# Designing an antibody against 6-carboxy-5,6,7,8-tetrahydropterin synthase

Target sequence: MAKYALGVNTDFTAKHYLAGGDFGPEGEPHAHDYRVEVVLEGDRLDEHGFLVDIVRVKAELGELVDRYRDNMLNDLPEFAGTSTGCEIFSRVVAEALRERLGLAGISRLRVKIWESAEAWAETRLDISPE

Starting antibody Fv, numbered sequentially along each chain: VH: EVQLQESGPSLVKPSQTLSLTCSVTGDSITEDNWSWIRKFPGNKLEYMGYIGLSGNTKYHPSLKSRISITRDTSKNQYYLQLNSVTTEDTATYYCARGLLDYWGQGTSVTVSS VL: DIVLTQSPATLSVTPGDSVSLSCRASQSISKYLHWYQQKSHESPRLLIKYATKLESGIPSRFSGSGSGTDFTLSINSVETEDFGMYFCQQFYSYPLTFGGGTKLEIK

Structure prediction before any mutation:
């Protein structure tokens, strides 16, 4: 039950196809205009009143987005062998951010991937104290 | 706990096909990609390729004319076939999961007449 | 293919010494690098993922640093069980590639 939350988002286009079954047109390469939304939650602020360094969060998210933008997700090693659906995409991003960010004072990381204005999937990671 | 175990012949004659099996327990092979890697004498590691969720494969370019990776999802096993082997294919062969977080014990294969 | 160059090829130390092992990539691979330990007759063991994250169950004397092209594995106060081969491996793009290894041996 976190007292504070900080969120950032950004938009990008990437390509994918659904793998591992007969998905008709979704099984063929196609593009989405994705939005990724990242929320960090915690109970404590630092001596300057910040939950987390938002500039650092934006920079790390930007590097991930630059890797995905205009690429075929299925060709990236972190997606290989997966269906590349929004659920998996949100997990891949959440796990990458957990490894890339300093999360002192953060109790939860949430990553939401919108594949359209109307549809999204989200991964939630509880963060253990370091 | 995920476990991988390689099995197959330890000696293969030149020009024959090397066939290896990886048996996986503690995870389903339909939910990740599964790789073959080999280590040559002298400790050089080479990534050979994978089979993924859809049964799609990706192979190292230097091997693509000779390699085949297949699977049997009912047995939770996947396989390596390497055609037309030479003594340069002598190595320890490993199976591994995904981004190579779990590895089998390895199986030593010698190619010799 | 992305080439990973490890140095030194061999590092001879006394238990209790602290050491650093280098891995250099032929192009930027961001943080998409793993470190492995391999002892004689064993399979590789994942130590560090994403260049800096210690794998569960690995002693805290191991640490990783770096991003882009230059990466370091550090061992603070080497123990006798640490002798063996160390490999870096990139997962930025296929084919996945490995460094040539550094042998850590007793002086």
């Amino acid at each position: 039950m976190a007292k504070y939350a900080l969120g950032v988002n950004t938009d990008f286009t990437a390509k994918h196809y659904l793998a591992g079954g007969d998905f008709g047109p979704e099984g063929e390469p196609h593009a989405h205009d994705y939005r990724v939304e990242v929320v960090l939650e915690g109970d404590r602020l630092d001596e300057h009143g910040f939950l987390v360094d938002i500039v650092r969060v934006k920079a790390e998210l930007g590097e991930l987005v630059d890797r995905y933008r205009d690429n075929m997700l299925n060709d990236l090693p972190e997606f290989a062998g997966t269906s590349t659906g929004c659920e998996i995409f949100s997990r891949v991003v959440a796990e990458a951010l957990r490894e890339r960010l300093g999360l002192a004072g953060i109790s939860r990381l949430r990553v939401k991937i919108w594949e359209s204005a109307e549809a999204w999937a989200e991964t939630r990671l509880d963060i253990s104290p370091e | 706990e995920v476990q991988l175990q390689e099995s197959g012949p330890s000696l293969v004659k030149p020009s024959q096909t090397l066939s290896l099996t990886c048996s996986v327990t503690g995870d389903s092979i339909t939910e990740d990609n599964w790789s073959w890697i080999r280590k040559f004498p002298g400790n050089k590691l080479e990534y050979m390729g994978y089979i993924g969720l859809s049964g799609n494969t990706k192979y190292h370019p230097s091997l693509k004319s000779r390699i085949s990776i297949t699977r049997d999802t009912s047995k939770n096993q996947y396989y390596l076939q390497l055609n037309s082997v030479t003594t340069e294919d002598t190595a320890t062969y490993y199976c591994a999961r995904g981004l190579l977080d779990y590895w089998g014990q390895g199986t030593s294969v010698t190619v010799s007449s | 293919d992305i080439v990973l160059t490890q140095s030194p090829a061999t590092l001879s130390v006394t238990p209790g010494d602290s050491v650093s092992l280098s891995c250099r990539a032929s192009q930027s691979i961001s943080k998409y690098l793993h470190w492995y330990q391999q002892k004689s007759h064993e399979s590789p063991r994942l130590l560090i993922k994403y260049a800096t994250k210690l794998e569960s169950g690995i002693p805290s004397r191991f640490s990783g640093s770096g991003s882009g092209t230059d990466f370091t594995l550090s061992i603070n106060s080497v123990e006798t069980e640490d002798f063996g081969m160390y490999f870096c491996q990139q997962f930025y793009s296929y084919p996945l590639t490995f460094g040539g290894g550094t042998k850590l041996e007793i002086k």

Every structure and binding outcome here is a computational prediction, not an assay result.

## Both sides of the interface

Q: Heavy Tyr50, against target Ala80, becomes Leu. Light Ser30, grazing target Glu63 and Arg100, becomes Ile; light Lys53, against target Glu99, becomes Arg; and light Tyr94, on target Pro77 and Ala80, becomes Arg. Is this candidate predicted to bind more strongly or more weakly?

A: Far more weakly. No reliable pose emerges, so no single mutation can be blamed.

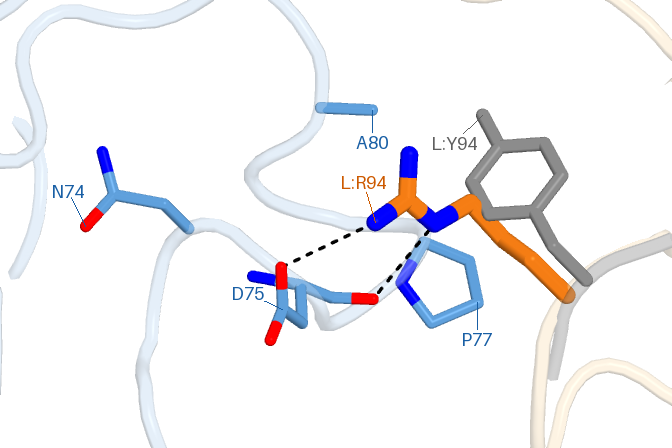
Light Tyr94 to Arg near target Pro77 and Ala80, with the old side chain gray, the new one orange and the target blue. Here and below, any dashes link polar atoms that lie close in one sampled model; the description keeps to bonds found in a majority of the models.

Q: Heavy Asp32, with no stable contact, becomes Asn, and heavy Ser54, brushing target Ala19 and Gly20, becomes Arg. Light Tyr92, whose backbone hydrogen-bonds to target Arg67, becomes Thr, and light Leu96, on target Pro77, becomes Phe. Improvement or regression?

A: A large predicted regression. The placement is again too uncertain to interpret, and the starting design remains the parent sequence.

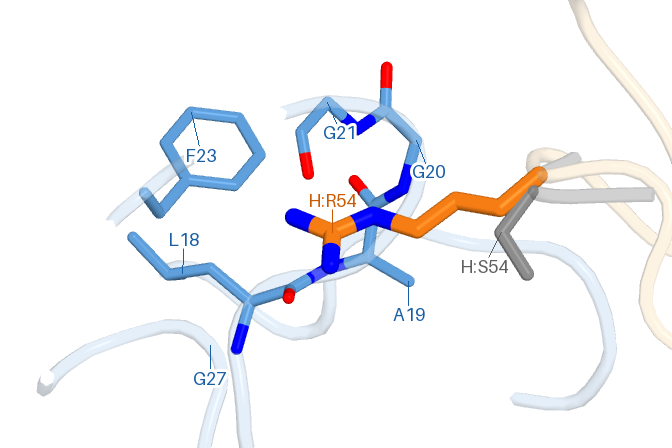
Heavy Ser54 to Arg, overlaid on the earlier pose near target Ala19 and Gly20.

## The heavy CDRs

Q: Is heavy Ser54 to Leu alone, at that light contact with target Ala19 and Gly20, expected to increase affinity?

A: Yes, an increase is expected. Leucine packs against target Thr82 and Ser83, probably burying surface that serine cannot reach. Heavy Asn33 loses its packing on target Ala80, but this becomes the parent sequence.

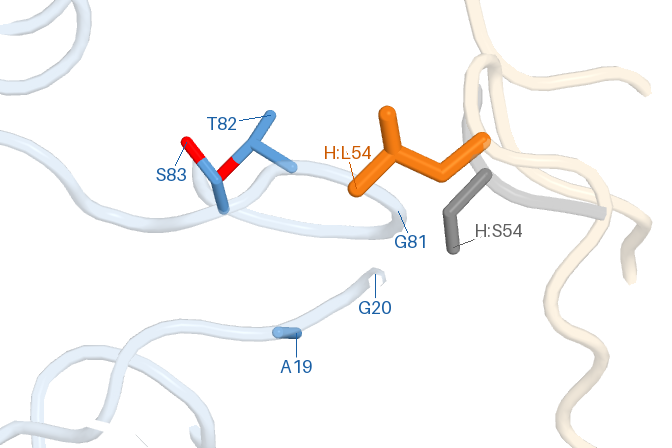
Heavy Ser54 to Leu near target Thr82 and Ser83, with the old binder overlaid on the new pose.

Q: Heavy Leu53, on target Gly81 and Thr82, becomes Ser; heavy Asn56, on Gly81, becomes Lys; heavy Leu99, on target Pro77, becomes Val; and heavy Asp101, without a stable contact, becomes Phe. Stronger or weaker?

A: Neither; predicted binding is equivalent, and the parent stays. Ser53 and Lys56 only skim the target, Val99 keeps Pro77, and Phe101 finds no partner. Gains elsewhere, including a salt bridge from light Lys31 to target Glu63, may offset the lost packing.

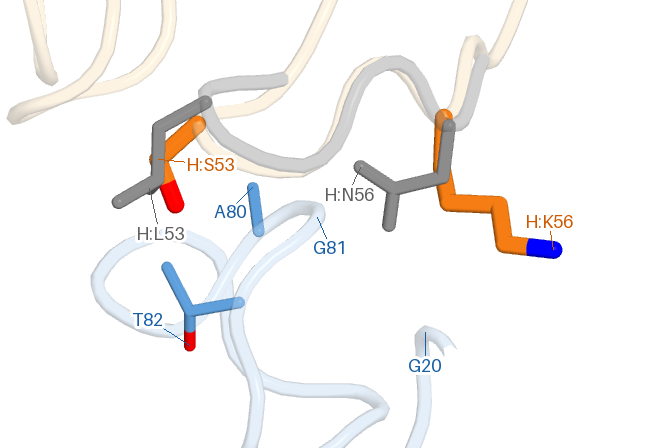
Heavy Leu53 to Ser and Asn56 to Lys near target Gly20, Gly81 and Thr82.

## The light chain around target Arg67 and Pro77

Q: Light Tyr32 packs against target Arg67 and hydrogen-bonds to it. Is Tyr32 to Glu an improvement or a regression?

A: A predicted regression. Glutamate still touches Arg67 and gains a salt bridge to target Arg100. An exposed ion pair may be poor compensation for losing a flat ring against arginine.

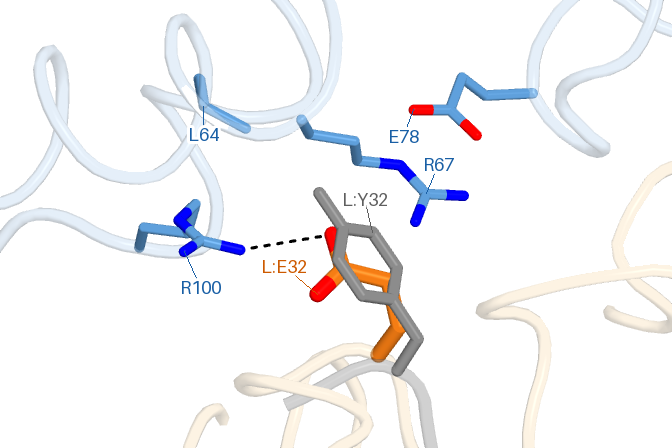
Light Tyr32 to Glu near target Arg67 and Arg100.

Q: Light Ser93 only grazes target Pro77. Should Ser93 to Glu raise affinity?

A: No change is expected. Glutamate makes the same glancing contact, apparently without a partner for its charge, and is not kept.

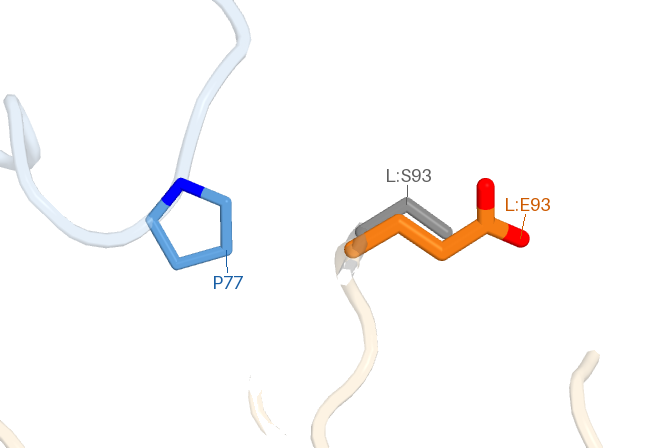
Light Ser93 to Glu near target Pro77.

## The target's Ala80 loop and its surroundings

Q: Heavy Tyr50, which packs on target Ala80 and Gly81 and bonds to the latter's backbone, becomes Leu. Heavy Leu53, on target Gly81 and Thr82, becomes Glu, and heavy Asn56, on Gly81, becomes Ile. Light Tyr32, against target Arg67, becomes Phe. Stronger or weaker?

A: Stronger, by prediction, and all four carry forward. Leu50 keeps Ala80, Glu53 forms a salt bridge with target Arg91, and Ile56 spans target Ala19, Gly20, Gly81 and Thr82. Phe32 stays on Arg67 without a hydrogen bond, suggesting the hydroxyl is dispensable. The credit cannot be divided.

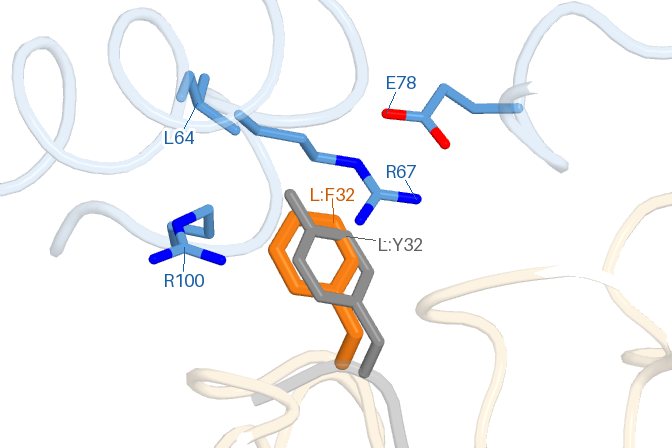
Light Tyr32 to Phe near target Arg67 and Arg100.

Q: Heavy Ile56 now covers target Ala19, Gly20, Gly81 and Thr82. Does Ile56 to Tyr improve on it or regress?

A: It regresses in the prediction. Tyrosine keeps that packing and adds hydrogen bonds to the Ala19 and Gly20 backbone. The contacts don't explain the loss, though the ring may be too bulky here.

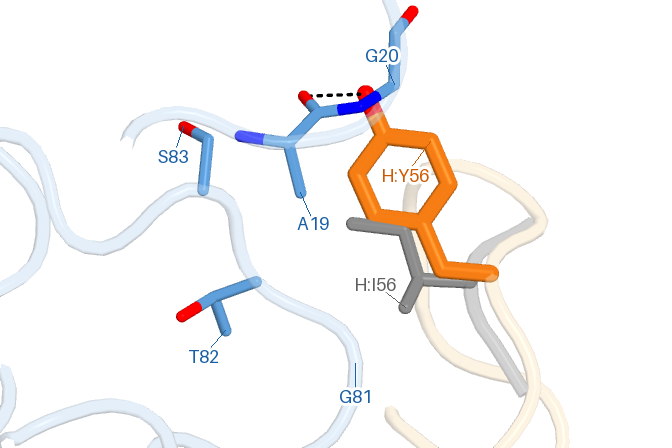
Heavy Ile56 to Tyr near target Ala19, Gly20, Gly81 and Thr82.

Q: Light Tyr94 rests on target Pro77 and Ala80. Is Tyr94 to Leu expected to increase affinity?

A: Yes, and it joins the parent sequence. Leucine packs only on Pro77, so the predicted gain may reflect a better fit against the nonpolar proline ring.

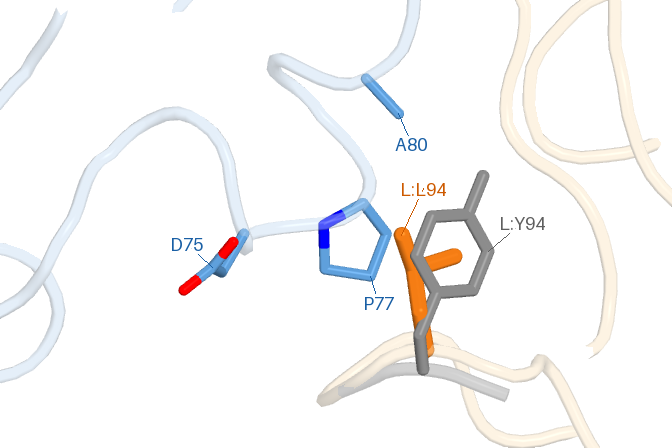
Light Tyr94 to Leu near target Asp75, Pro77 and Ala80.

## Heavy CDR1 and light CDR2

Q: Heavy Asp32 becomes Asn and light Glu55 becomes Asp, neither having a stable contact. Heavy Asn33, skimming target Pro77, Ala80 and Gly81, becomes Ser. Light Lys53, salt-bridged to target Glu99, becomes Arg. Stronger or weaker?

A: A stronger predicted binder, and the new parent sequence. Arg53 trades the salt bridge for a hydrogen bond to the Glu99 backbone. It sits near the like charge of target Arg56, while light Lys31 sheds that same unfavorable contact. Ser33 just brushes Ala80, and the other two still lack partners, leaving the cause unclear.

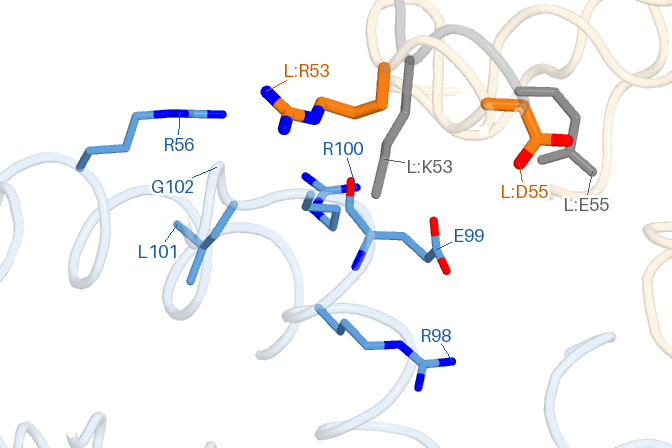
Light Lys53 to Arg and Glu55 to Asp near target Arg56 and Glu99.

## The heavy CDR2 and light CDR3 contacts

Q: Heavy Leu50, on target Ala80, becomes Tyr; heavy Glu53, paired with target Arg91, becomes Leu; heavy Ile56, across the target's Gly20 and Gly81 loops, becomes Lys; and light Leu94, on target Pro77, becomes Tyr. Improvement or regression?

A: A large predicted regression. Both tyrosines hydrogen-bond to target backbone, but Leu53 swaps the salt bridge for packing on target Thr82, and Lys56 makes little contact. Those losses, plus undoing the favorable Leu94, probably contribute.

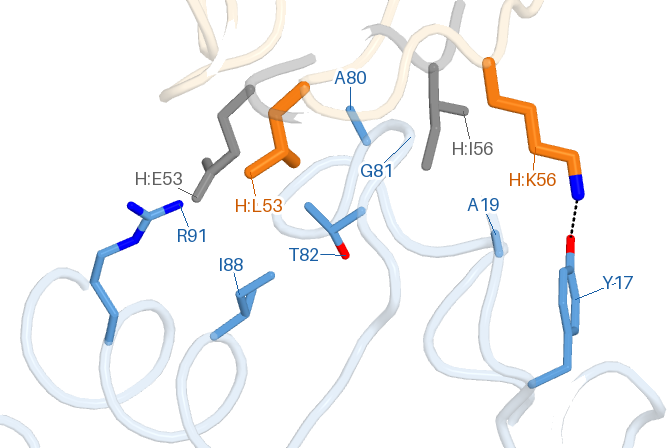
Heavy Ile56 to Lys and Glu53 to Leu near target Ala19, Thr82 and Arg91.

Q: Heavy Ile56, across those same loops, becomes Tyr. Light Phe32 and Tyr92, both contacting target Arg67, become Glu, and light Lys49, packed and salt-bridged against target Glu99, becomes Arg. Should affinity rise?

A: No; a large decrease is expected. Glu32 pairs with target Arg100, Glu92 with Arg67, and Arg49 keeps the Glu99 bridge. Yet Tyr56 and Glu32 have each fared worse alone, and the added ion pairs do not rescue the combination.

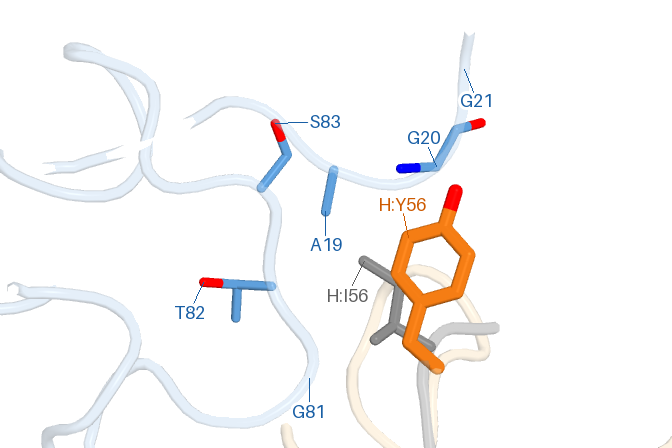
Heavy Ile56 to Tyr near target Ala19, Gly20 and Gly81.

Q: Heavy Leu54, on target Ser83, becomes Glu, and heavy Lys58, glancing off the target's Ala80 region, becomes Gln. Light Tyr92, backbone-bonded to target Arg67, becomes Trp, and light Leu94, on target Pro77, becomes Val. Stronger or weaker?

A: Far weaker, as modelled. Glu54 hydrogen-bonds to Ser83, Gln58 stays peripheral, Trp92 keeps its bond, and Val94 touches target Asp75 and Pro77. Replacing leucine's packing with a charge may be costly, but heavy Leu99 and light Tyr50 also lose contacts.

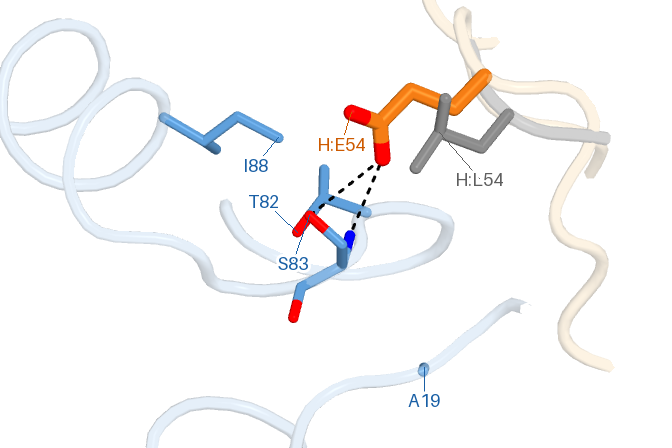
Heavy Leu54 to Glu near target Thr82 and Ser83.

Q: Is heavy Ile56 to Thr, at its contact with target Ala19, Gly20, Gly81 and Thr82, an improvement or a regression?

A: Neither; it is predicted to perform on par and is not kept. Threonine only grazes Gly81, while heavy Leu54 gains a backbone hydrogen bond there and packs on Thr82. The neighbor may compensate, so isoleucine's broad contact seems optional.

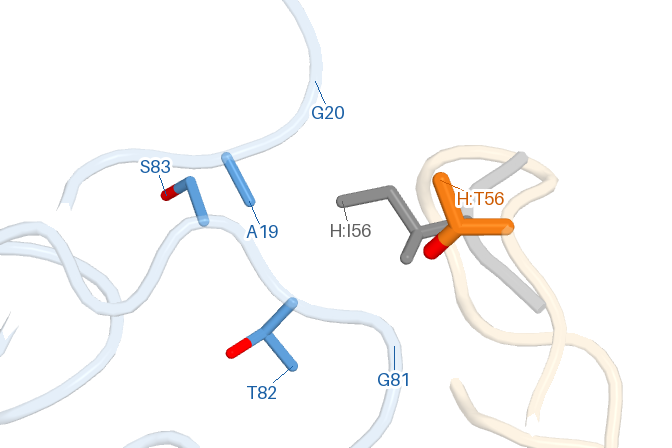
Heavy Ile56 to Thr near target Gly20, Gly81 and Thr82.

## Heavy CDR3

Q: Heavy Leu99 packs on target Pro77 and Glu78. Is Leu99 to Phe expected to increase affinity?

A: No; a decrease is expected. Phenylalanine keeps both contacts, but heavy Leu54 loses target Ser83. The larger ring may nudge the heavy chain out of position.

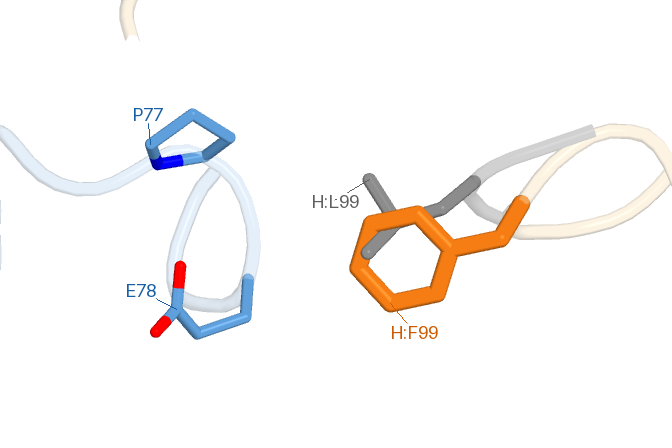
Heavy Leu99 to Phe near target Pro77 and Glu78.

## What this target wants

The best design is the last parent sequence, predicted to bind far better than the start. It carries heavy Asn32, Ser33, Leu50, Glu53, Leu54 and Ile56, and light Phe32, Arg53, Asp55 and Leu94.

Final design: VH: EVQLQESGPSLVKPSQTLSLTCSVTGDSITENSWSWIRKFPGNKLEYMGLIGELGITKYHPSLKSRISITRDTSKNQYYLQLNSVTTEDTATYYCARGLLDYWGQGTSVTVSS VL: DIVLTQSPATLSVTPGDSVSLSCRASQSISKFLHWYQQKSHESPRLLIKYATRLDSGIPSRFSGSGSGTDFTLSINSVETEDFGMYFCQQFYSLPLTFGGGTKLEIK

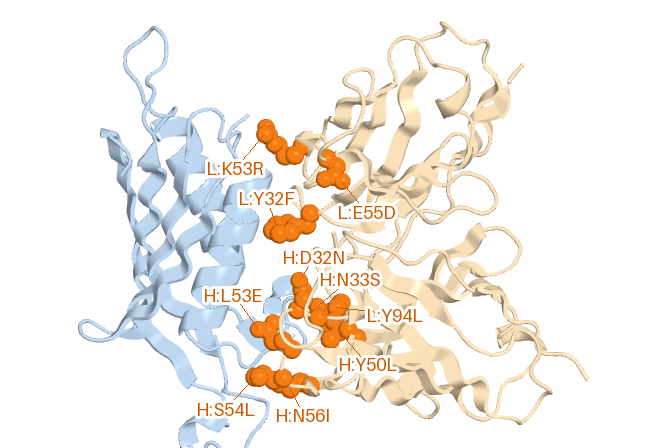
The final complex, with the target pale blue, the binder pale orange and mutated side chains as orange spheres.

The predictions favor medium-sized aliphatic side chains along the target's Pro77 to Ser83 stretch: heavy Leu99 and light Leu94 and Leu96 on Pro77, heavy Leu50 on Ala80, and heavy Leu54 on Ser83. Leu54 and Leu94 each have support from a single mutation. Heavy position 56 accepts Ile or Thr.

At target Arg67, they favor an aromatic ring at light position 32, alongside the backbone hydrogen bond from light Tyr92. The best model also pairs heavy Glu53 with target Arg91, light Lys31 with target Glu60, and light Lys49 with target Glu99, which light Tyr50 and Arg53 also contact. None of these pairings is tested alone.

The predictions argue against Tyr at heavy 56, Phe at heavy 99 and Glu at light 32, and against assuming that an extra hydrogen bond or salt bridge makes up for a poorer fit.